# Side-chain changes in a helical minibinder against a Uma2 family endonuclease

A protein surface that mixes exposed hydrophobic groups with charges poses a double problem: a binder must cover the former without depriving the latter of polar partners. The site considered here, on a Uma2 family endonuclease from Acidobacteriota, is of this kind, with aromatic, aliphatic and charged residues spread over helix, strand and loop. Every structure and every judgement of binding below comes from computation, not from experiment.

The target sequence is: MSAVLEIQKTAPKTEVFQNGQILDARLISVKEYDQMIEYGILTTKDKVELLYGVIIKKTPKGTKHAALNDLVGEIFREKLRNQIIVRNQNPIVLDDFSEPEPDIVLAKPPREKYFENHPTPEDILLIVEISDTTLGRDRFAKGSAYAKAGIRQYLVLNVAEETVEDYRNPSADGYGSKQTLRKNESFTLDAFPEIEIKVDDLF

The starting minibinder, of 82 residues, is: GKEELIELLKELEALLDKHPDEFGFLRENVEDLREALENNEISIEEVKEDQNFYYIHHGEKIRKNGHDDIKDVFRRIQQVPQ

Co-folded model of the target and the binder:
Amino acid sequence: MSAVLEIQKTAPKTEVFQNGQILDARLISVKEYDQMIEYGILTTKDKVELLYGVIIKKTPKGTKHAALNDLVGEIFREKLRNQIIVRNQNPIVLDDFSEPEPDIVLAKPPREKYFENHPTPEDILLIVEISDTTLGRDRFAKGSAYAKAGIRQYLVLNVAEETVEDYRNPSADGYGSKQTLRKNESFTLDAFPEIEIKVDDLF
Amino acid sequence: GKEELIELLKELEALLDKHPDEFGFLRENVEDLREALENNEISIEEVKEDQNFYYIHHGEKIRKNGHDDIKDVFRRIQQVPQ
């Protein structure tokens, strides 16, 4: 055995600005984050998720957000029943440093795959984030992470504007295309191109 | 305050416009943030949080590719008081 000769990995770092000062921050891996949960350091009461190696607090959800989340999940289950697994606000693992909890994920069957492991990008057909505002973390920080992970379609449902932002063509630098759909318009699912969703059915 | 942040976002947009192939997604994001801030749709803190997380994810190319002017604007954004 060559354990003595193993090269010990150093934790990756990034620069973070706080009050005009540059701080070196040690990133937290998904593995480390999962251990914090296993050992009770982090619990559901903390209301956190891991994004880009940083443990962040989740935004509180209003009644409109919750109602739309339930409706959208129901619509997907009705249209796609046995072809997908609908996950609501449960973790996914994007890479070694991001384990977000998207509002809705459509994952590949069978359900038993997810008894031991969270979905990874190759399991994921669609991510949906429901936003009470036009902008913020859901569009940019999370969208950048999903694009970098290769998630082929990402939807942002804007409660205030009653719009659907449909992001496609992922790359390391973000999504290469965006289409905003409004009342009287519809969009399709990349993984199921025969399925058409009317924006009017969501709002 | 808000007016200061709006001017910083405009400055950032102008700098990103010098590198459209490199920063296309960020450029659109910054414009959207500035407009939402101008319309009172988001807060100073929401803008600062979004830009800080962007810098964590994409800041490597800013740091390695000699974009000291862009880095400086990100730093100044974090200094804007409530």
């Amino acid at each position: 055995m060559s354990a003595v000769l193993e090269i010990q990995k150093t934790a990756p770092k990034t620069e973070v600005f706080q009050n005009g000062q540059i701080l070196d921050a040690r990133l937290i891996s998904v593995k480390e984050y999962d251990q914090m949960i296993e050992y009770g350091i982090l619990t559901t009461k903390d209301k956190v998720e891991l994004l880009y190696g940083v443990i962040i607090k989740k935004t509180p959800k209003g009644t409109k957000h919750a109602a739309l989340n339930d409706l959208v999940g129901e619509i997907f289950r009705e249209k796609l029943r046995n072809q997908i697994i609908v996950r609501n606000q449960n973790p996914i693992v994007l890479d070694d440093f991001s384990e977000p909890e998207p509002d809705i994920v459509l994952a590949k069957p069978p359900r038993e795959k997810y008894f031991e492991n969270h979905p990874t990008p190759e399991d994921i057909l669609l991510i949906v984030e429901i936003s009470d505002t036009t902008l913020g973390r859901d569009r940019f920080a999370k969208g950048s992470a999903y694009a970098k992970a290769g998630i082929r379609q990402y939807l942002v449902l804007n409660v205030a504007e009653e719009t659907v932002e449909d992001y496609r063509n992922p790359s390391a630098d973000g999504y290469g295309s965006k289409q905003t759909l409004r009342k009287n318009e519809s969009f399709t699912l990349d993984a199921f191109p025969e399925i058409e969703i009317k924006v009017d059915d969501l709002f | 305050g808000k007016e200061e942040l709006i001017e910083l976002l405009k400055e950032l947009e102008a700098l990103l416009d010098k590198h459209p192939d490199e920063f296309g997604f960020l450029r659109e994001n910054v414009e959207d943030l500035r407009e939402a801030l101008e319309n009172n749709e988001i807060s100073i803190e929401e803008v600062k949080e979004d830009q800080n997380f962007y810098y964590i994810h994409h800041g490597e190319k800013i740091r390695k590719n000699g974009h000291d002017d862009i880095k400086d604007v990100f730093r100044r954004i974090q200094q804007v008081p409530q």

Initially, the binder's second helix lies against target Phe140 and the region around Asp173. Its third helix reaches target Arg137, Val54 and Ile56, as well as the strand bearing Glu15 and Phe17, which the fourth helix also meets. Each candidate is built from, and compared with, the template, meaning the best design so far.

## Arg75→Tyr

The Arg75→Tyr candidate ranks far lower than the starting design, which remains the template. Arg75, in the binder's fourth helix, rests against target Phe17 and Gly20. With tyrosine there, the complex cannot be modelled reliably, so no new contacts can be assigned. A rigid ring may fit poorly where a flexible, charged chain is accommodated.

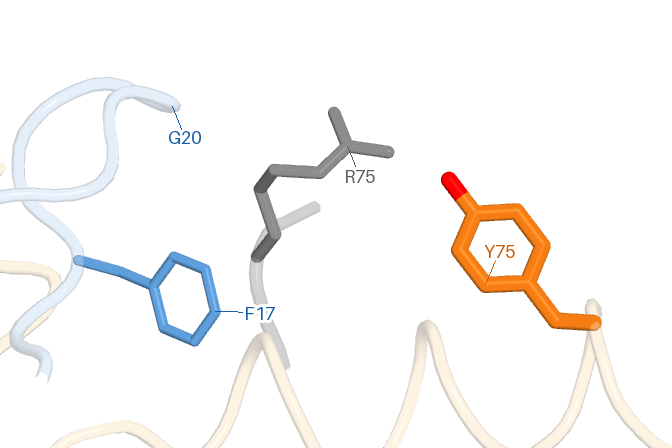
Arg75→Tyr is overlaid on the template's pose near target Phe17 and Gly20, with the old side chain gray, the new one orange and target residues blue. Dashes in these pictures mark polar contacts in a single prediction; some don't hold up in repeat predictions, and the text doesn't count them.

## Leu33→Met

With Leu33→Met, the candidate outperforms the template in silico by a wide margin and replaces it. Both side chains, projecting from the second helix, contact target Phe140. Methionine is longer and unbranched, and may adapt better to the aromatic ring. Elsewhere, binder Phe25 gains contact with target Gly176 and binder His57 hydrogen-bonds to the backbone of target Ala172, while binder Arg63 loosens against target Glu15.

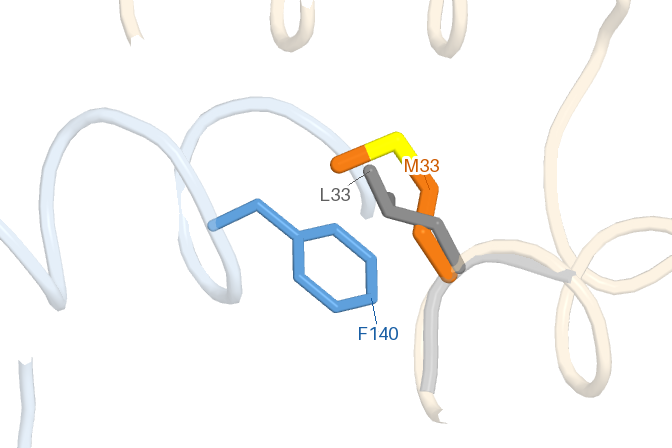
Leu33→Met is shown beside target Phe140, with the earlier binder superimposed on the new pose.

## Asp32→Phe, Phe53→Val and Gln78→Glu

Combining Asp32→Phe, Phe53→Val and Gln78→Glu is predicted to be severely damaging, and none is kept. In the template, binder Asp32 meets target Phe140, and binder Gln78 meets target Phe17. Phe53, on the third helix, sits among target Leu51, Tyr52, Val54, Ile56 and Ala141. The candidate has no dependable placement on the target. Valine plausibly underfills that hydrophobic patch, but its effect cannot be separated from those of the other changes.

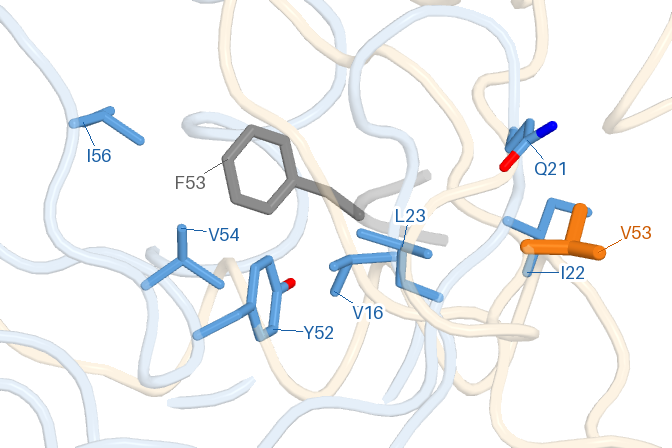
Phe53→Val is overlaid on the template's pose among target residues including Val16, Ile22, Tyr52, Val54 and Ile56.

## Arg63→Ser

Arg63→Ser is inferior by the score and is set aside. Arg63, in the third helix, only grazes target Lys13, Thr14 and Glu15, and serine makes no lasting contact. Binder Ile56 gains a backbone hydrogen bond to target Thr14, but binder Tyr54, His57 and His58 lose their respective contacts with target Phe140, Ala172 and Asp173. The arginine may contribute through attraction to Glu15 or by supporting the helix better than serine does.

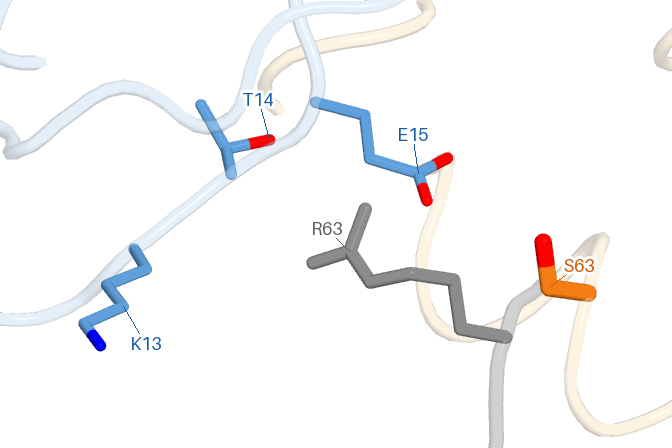
Arg63→Ser is shown with target Lys13, Thr14 and Glu15.

## Tyr54→Glu

The change Tyr54→Glu is predicted to be tolerated, ranking about level with the template, which is retained. The third-helix tyrosine lies against target Phe140, whereas glutamate merely brushes Phe140 and Ser144. Binder His57 also loses contact with target Lys148. The aromatic contact from position 54 thus appears dispensable, perhaps because other binder residues already cover Phe140.

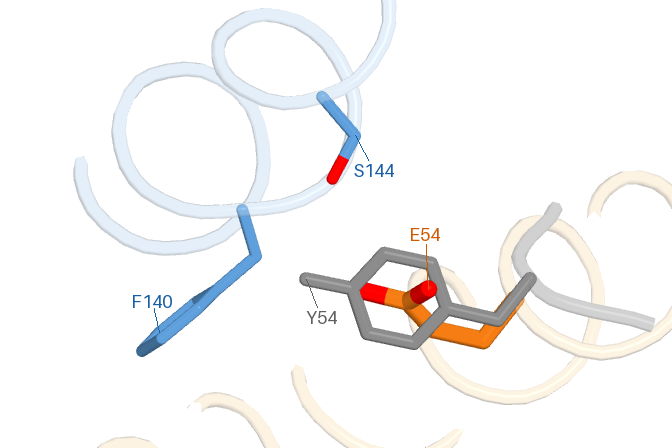
Tyr54→Glu is shown with target Phe140 and Ser144.

## Phe25→Gln, Glu41→Tyr and Asp50→Trp

The candidate carrying Phe25→Gln, Glu41→Tyr and Asp50→Trp greatly underperforms in silico and is discarded. Binder Phe25 spans target Ser171 and Asp173 through Gly176, while glutamine contacts Asp173 and Gly174 and hydrogen-bonds to the Tyr175 backbone. At binder loop position 41, a salt bridge with target Arg139 gives way to packing against target Glu161. Binder Trp50 still touches target Phe140 but lacks the aspartate's hydrogen bond to the Ala141 backbone. The lost charge pair and the added bulk are both plausible causes, although neither is tested alone.

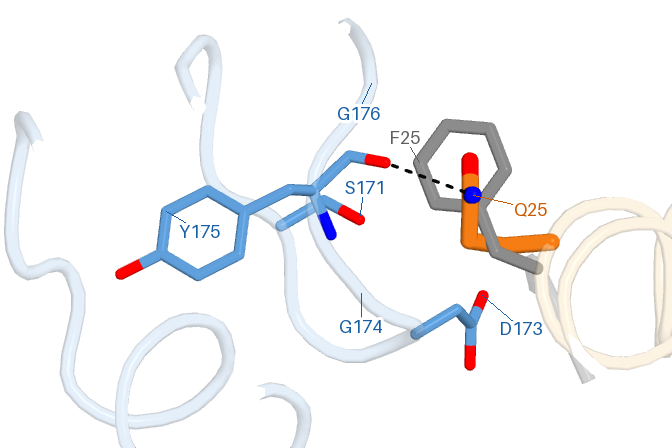
Phe25→Gln is shown with target Ser171 and Asp173 through Gly176.

## Lys71→Asn

Lys71→Asn ranks lower, so lysine stays. From the fourth helix, Lys71 forms a salt bridge with target Glu15, whereas the shorter, neutral asparagine has no persistent target partner. The contacts of binder Tyr54, His57 and His58 that disappear with Arg63→Ser disappear here too. This parallel suggests that positive charge near Glu15 helps to seat the binder as a whole.

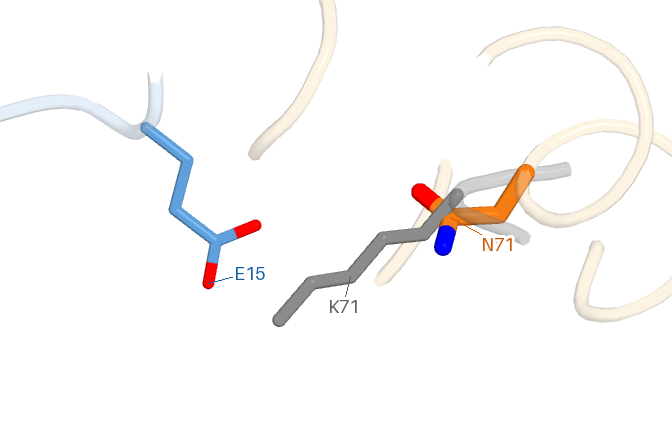
Lys71→Asn is shown with target Glu15.

## Phe25→Arg

Phe25→Arg is predicted to be advantageous and joins Met33 in the template. Like phenylalanine, this second-helix arginine lies along target Ser171, Asp173, Gly174 and Tyr175. It gives up Gly176 but adds a hydrogen bond to Ser171. Binder His57 gains hydrogen bonds to target Tyr52 and Ser144, while binder Phe53 loses contact with target Ile56. Arginine probably suits this polar, acidic stretch because its aliphatic stem preserves packing while its positive tip donates hydrogen bonds.

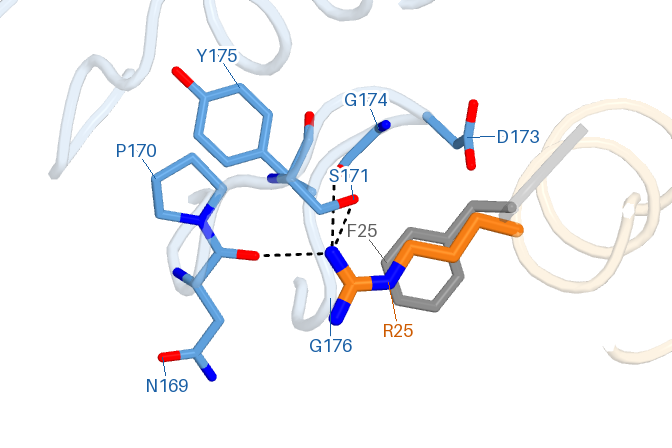
Phe25→Arg is shown with target Asn169, Pro170, Ser171 and Asp173 through Gly176.

## Asp50→Ala, Lys61→Arg and Lys71→Arg

Together, Asp50→Ala, Lys61→Arg and Lys71→Arg are superior by the score, and all are carried forward. In the third helix, Asp50 contacts target Gly136 and Phe140 and hydrogen-bonds to the Ala141 backbone, whereas alanine scarcely reaches Phe140 and Ala141. Further along, Arg61 turns the lysine's marginal contact with target Asp173 into a salt bridge. Binder Arg71 preserves the bridge to target Glu15.

Binder Ile42 also gains contact with target Gly136 and binder Phe53 regains target Ile56, although binder Asn52 loses its hydrogen bond to the backbone of target Phe17. The new salt bridge could explain the gain, as could removing a carboxylate from beside an aromatic ring, but the result belongs to the combination.

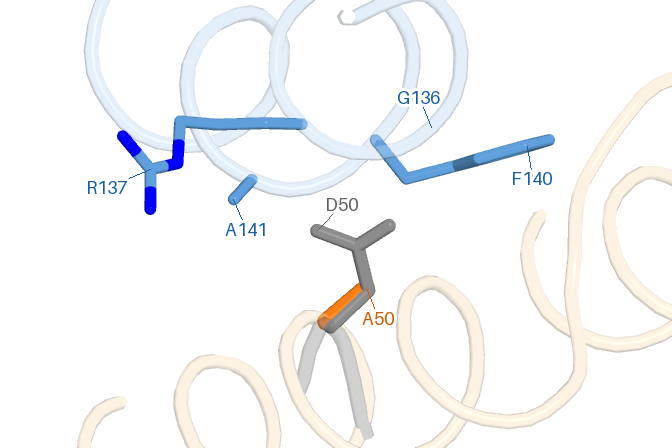
Asp50→Ala is shown with target Gly136, Arg137, Phe140 and Ala141.

## Ile42→Gln

The Ile42→Gln candidate ranks far below the template and is not adopted. Ile42, in the loop between the binder's second and third helices, nestles against target Leu135, Gly136 and Phe140. Glutamine keeps Phe140 and hydrogen-bonds to the Gly136 backbone, but loses Leu135. Among other adjustments, binder Ala50 settles against Phe140 and the salt bridge from binder Arg61 to target Asp173 disappears. The new hydrogen bond seems a poor exchange for hydrophobic packing.

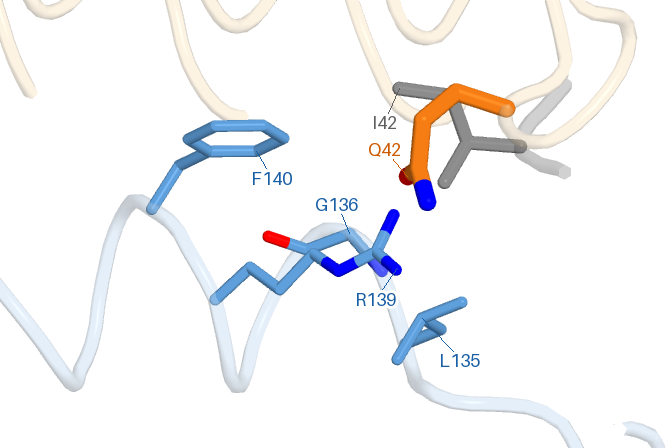
Ile42→Gln is shown with target Leu135, Gly136, Arg139 and Phe140.

## Gln82→Asn

Gln82→Asn leaves the ranking essentially unchanged, and the template keeps glutamine. Neither amide, at the binder's C-terminus, makes sustained contact with the target, which is consistent with a neutral result.

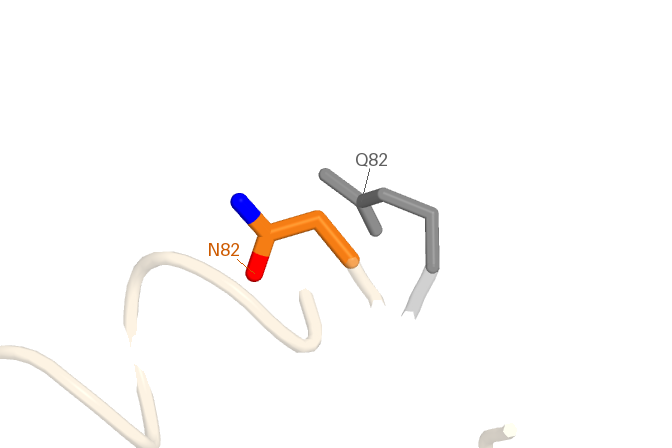
Gln82→Asn is shown with no target residue near enough to be drawn.

## Ile42→Ser

By the score, Ile42→Ser is greatly inferior, and isoleucine is again retained. Serine loses target Leu135 and only skims Gly136 and Phe140, all of which the isoleucine covers. Since both a small and a larger polar residue fare badly here, the position appears to need nonpolar bulk.

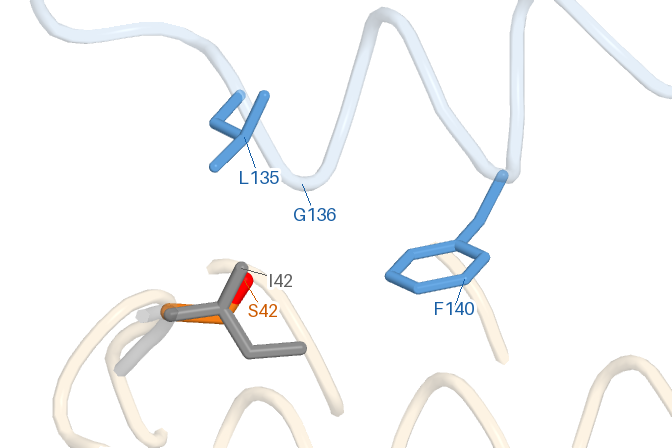
Ile42→Ser is shown with target Leu135, Gly136 and Phe140.

## Glu41→Arg, Ala50→Gly and Tyr55→Lys

Introducing Glu41→Arg, Ala50→Gly and Tyr55→Lys is predicted to be highly damaging, so the template stands. Beforehand, binder Glu41 pairs with target Arg139, and binder Ala50 lightly touches target Phe140 and Ala141. Tyr55, on the third helix, hydrogen-bonds to target Glu15 and lies against both it and Phe17. No trustworthy arrangement emerges for the candidate. Repulsion from Arg139, a helix loosened by glycine and the loss of the tyrosine's contacts could each contribute.

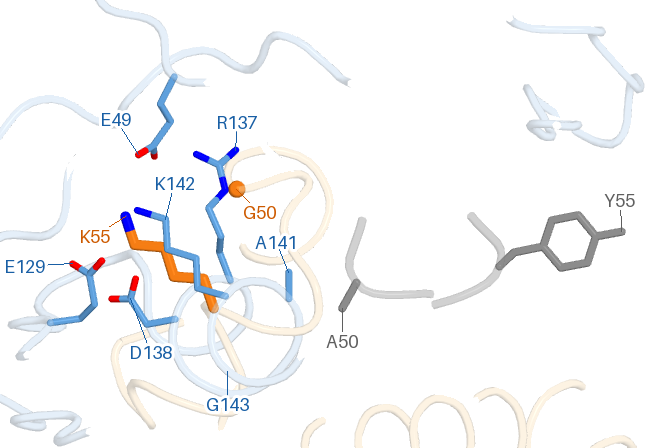
Tyr55→Lys and Ala50→Gly are overlaid on the template's pose, with target residues including Arg137, Asp138, Ala141 and Lys142.

## Tyr54→Trp

With Tyr54→Trp, the candidate performs on a par with the template in silico and does not replace it. Tryptophan keeps the tyrosine's packing against target Phe140 and adds a hydrogen bond to its backbone, while binder Asp32 loses contact with that residue. As glutamate is also tolerated, position 54 seems to have little influence on the ranking.

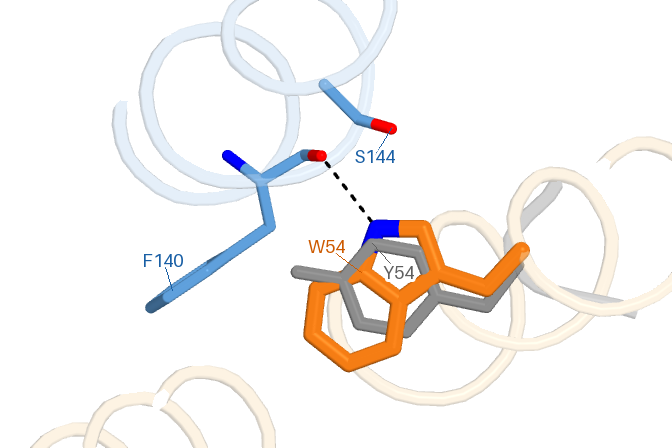
Tyr54→Trp is shown with target Phe140 and Ser144.

## Phe74→Tyr

Phe74→Tyr is predicted to be neutral and is not carried forward. Either ring, extending from the fourth helix, rests against target Phe17, and the added hydroxyl finds no evident partner on the target.

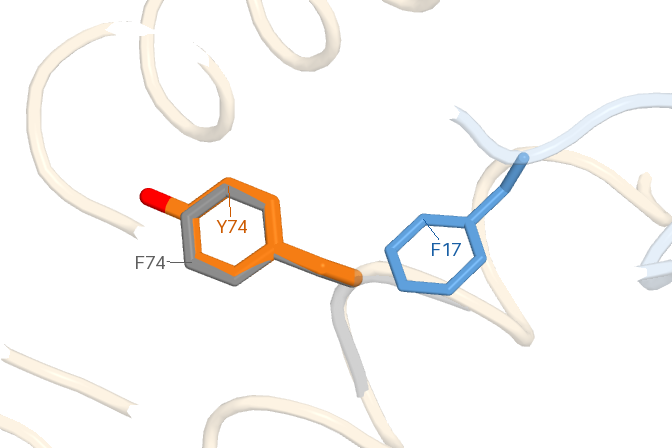
Phe74→Tyr is shown with target Phe17.

## The design with Phe25→Arg, Leu33→Met, Asp50→Ala, Lys61→Arg and Lys71→Arg

The best design of the series carries these five changes. It ranks far higher than the start, and its interface is predicted with confidence.

Its sequence is: GKEELIELLKELEALLDKHPDEFGRLRENVEDMREALENNEISIEEVKEAQNFYYIHHGERIRKNGHDDIRDVFRRIQQVPQ

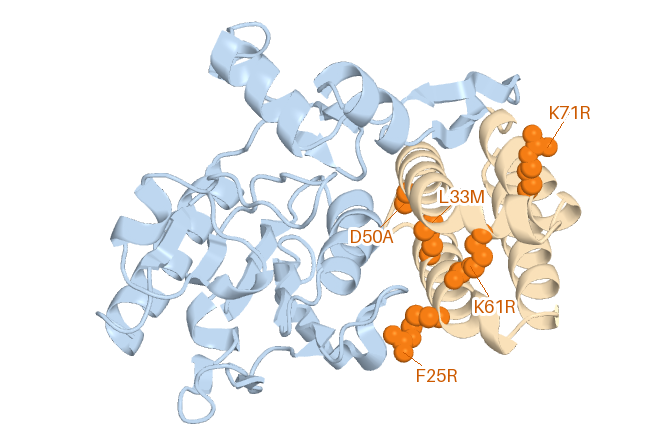
The whole complex is shown with the target pale blue, the binder pale orange and the side chains that differ from the start as orange spheres.

## What the predictions favor at this site

The predictions favor nonpolar coverage of target Phe140 and Leu135. The clearest evidence comes from single changes in the binder: methionine is strongly preferred to leucine at position 33, and isoleucine to glutamine or serine at 42. Binder Phe53 occupies the hydrophobic patch around target Val54, and binder Tyr55 lies across target Glu15 and Phe17. Both seem worth keeping, although they are varied only alongside other changes.

Around these contacts, the predictions favor long side chains of complementary charge. These are binder arginines at 25 and 61 near target Asp173, basic residues at 63 and 71 near target Glu15, and glutamate at 41 opposite target Arg139. The support for Arg61 and Glu41, like that for a small alanine at 50, comes from combined changes.

The changes to avoid are polar residues at binder position 42, short neutral ones at 63 or 71, and tyrosine in place of Arg75. Positions 54, 74 and 82 accept the substitutions tried, with no clear gain or loss in predicted binding.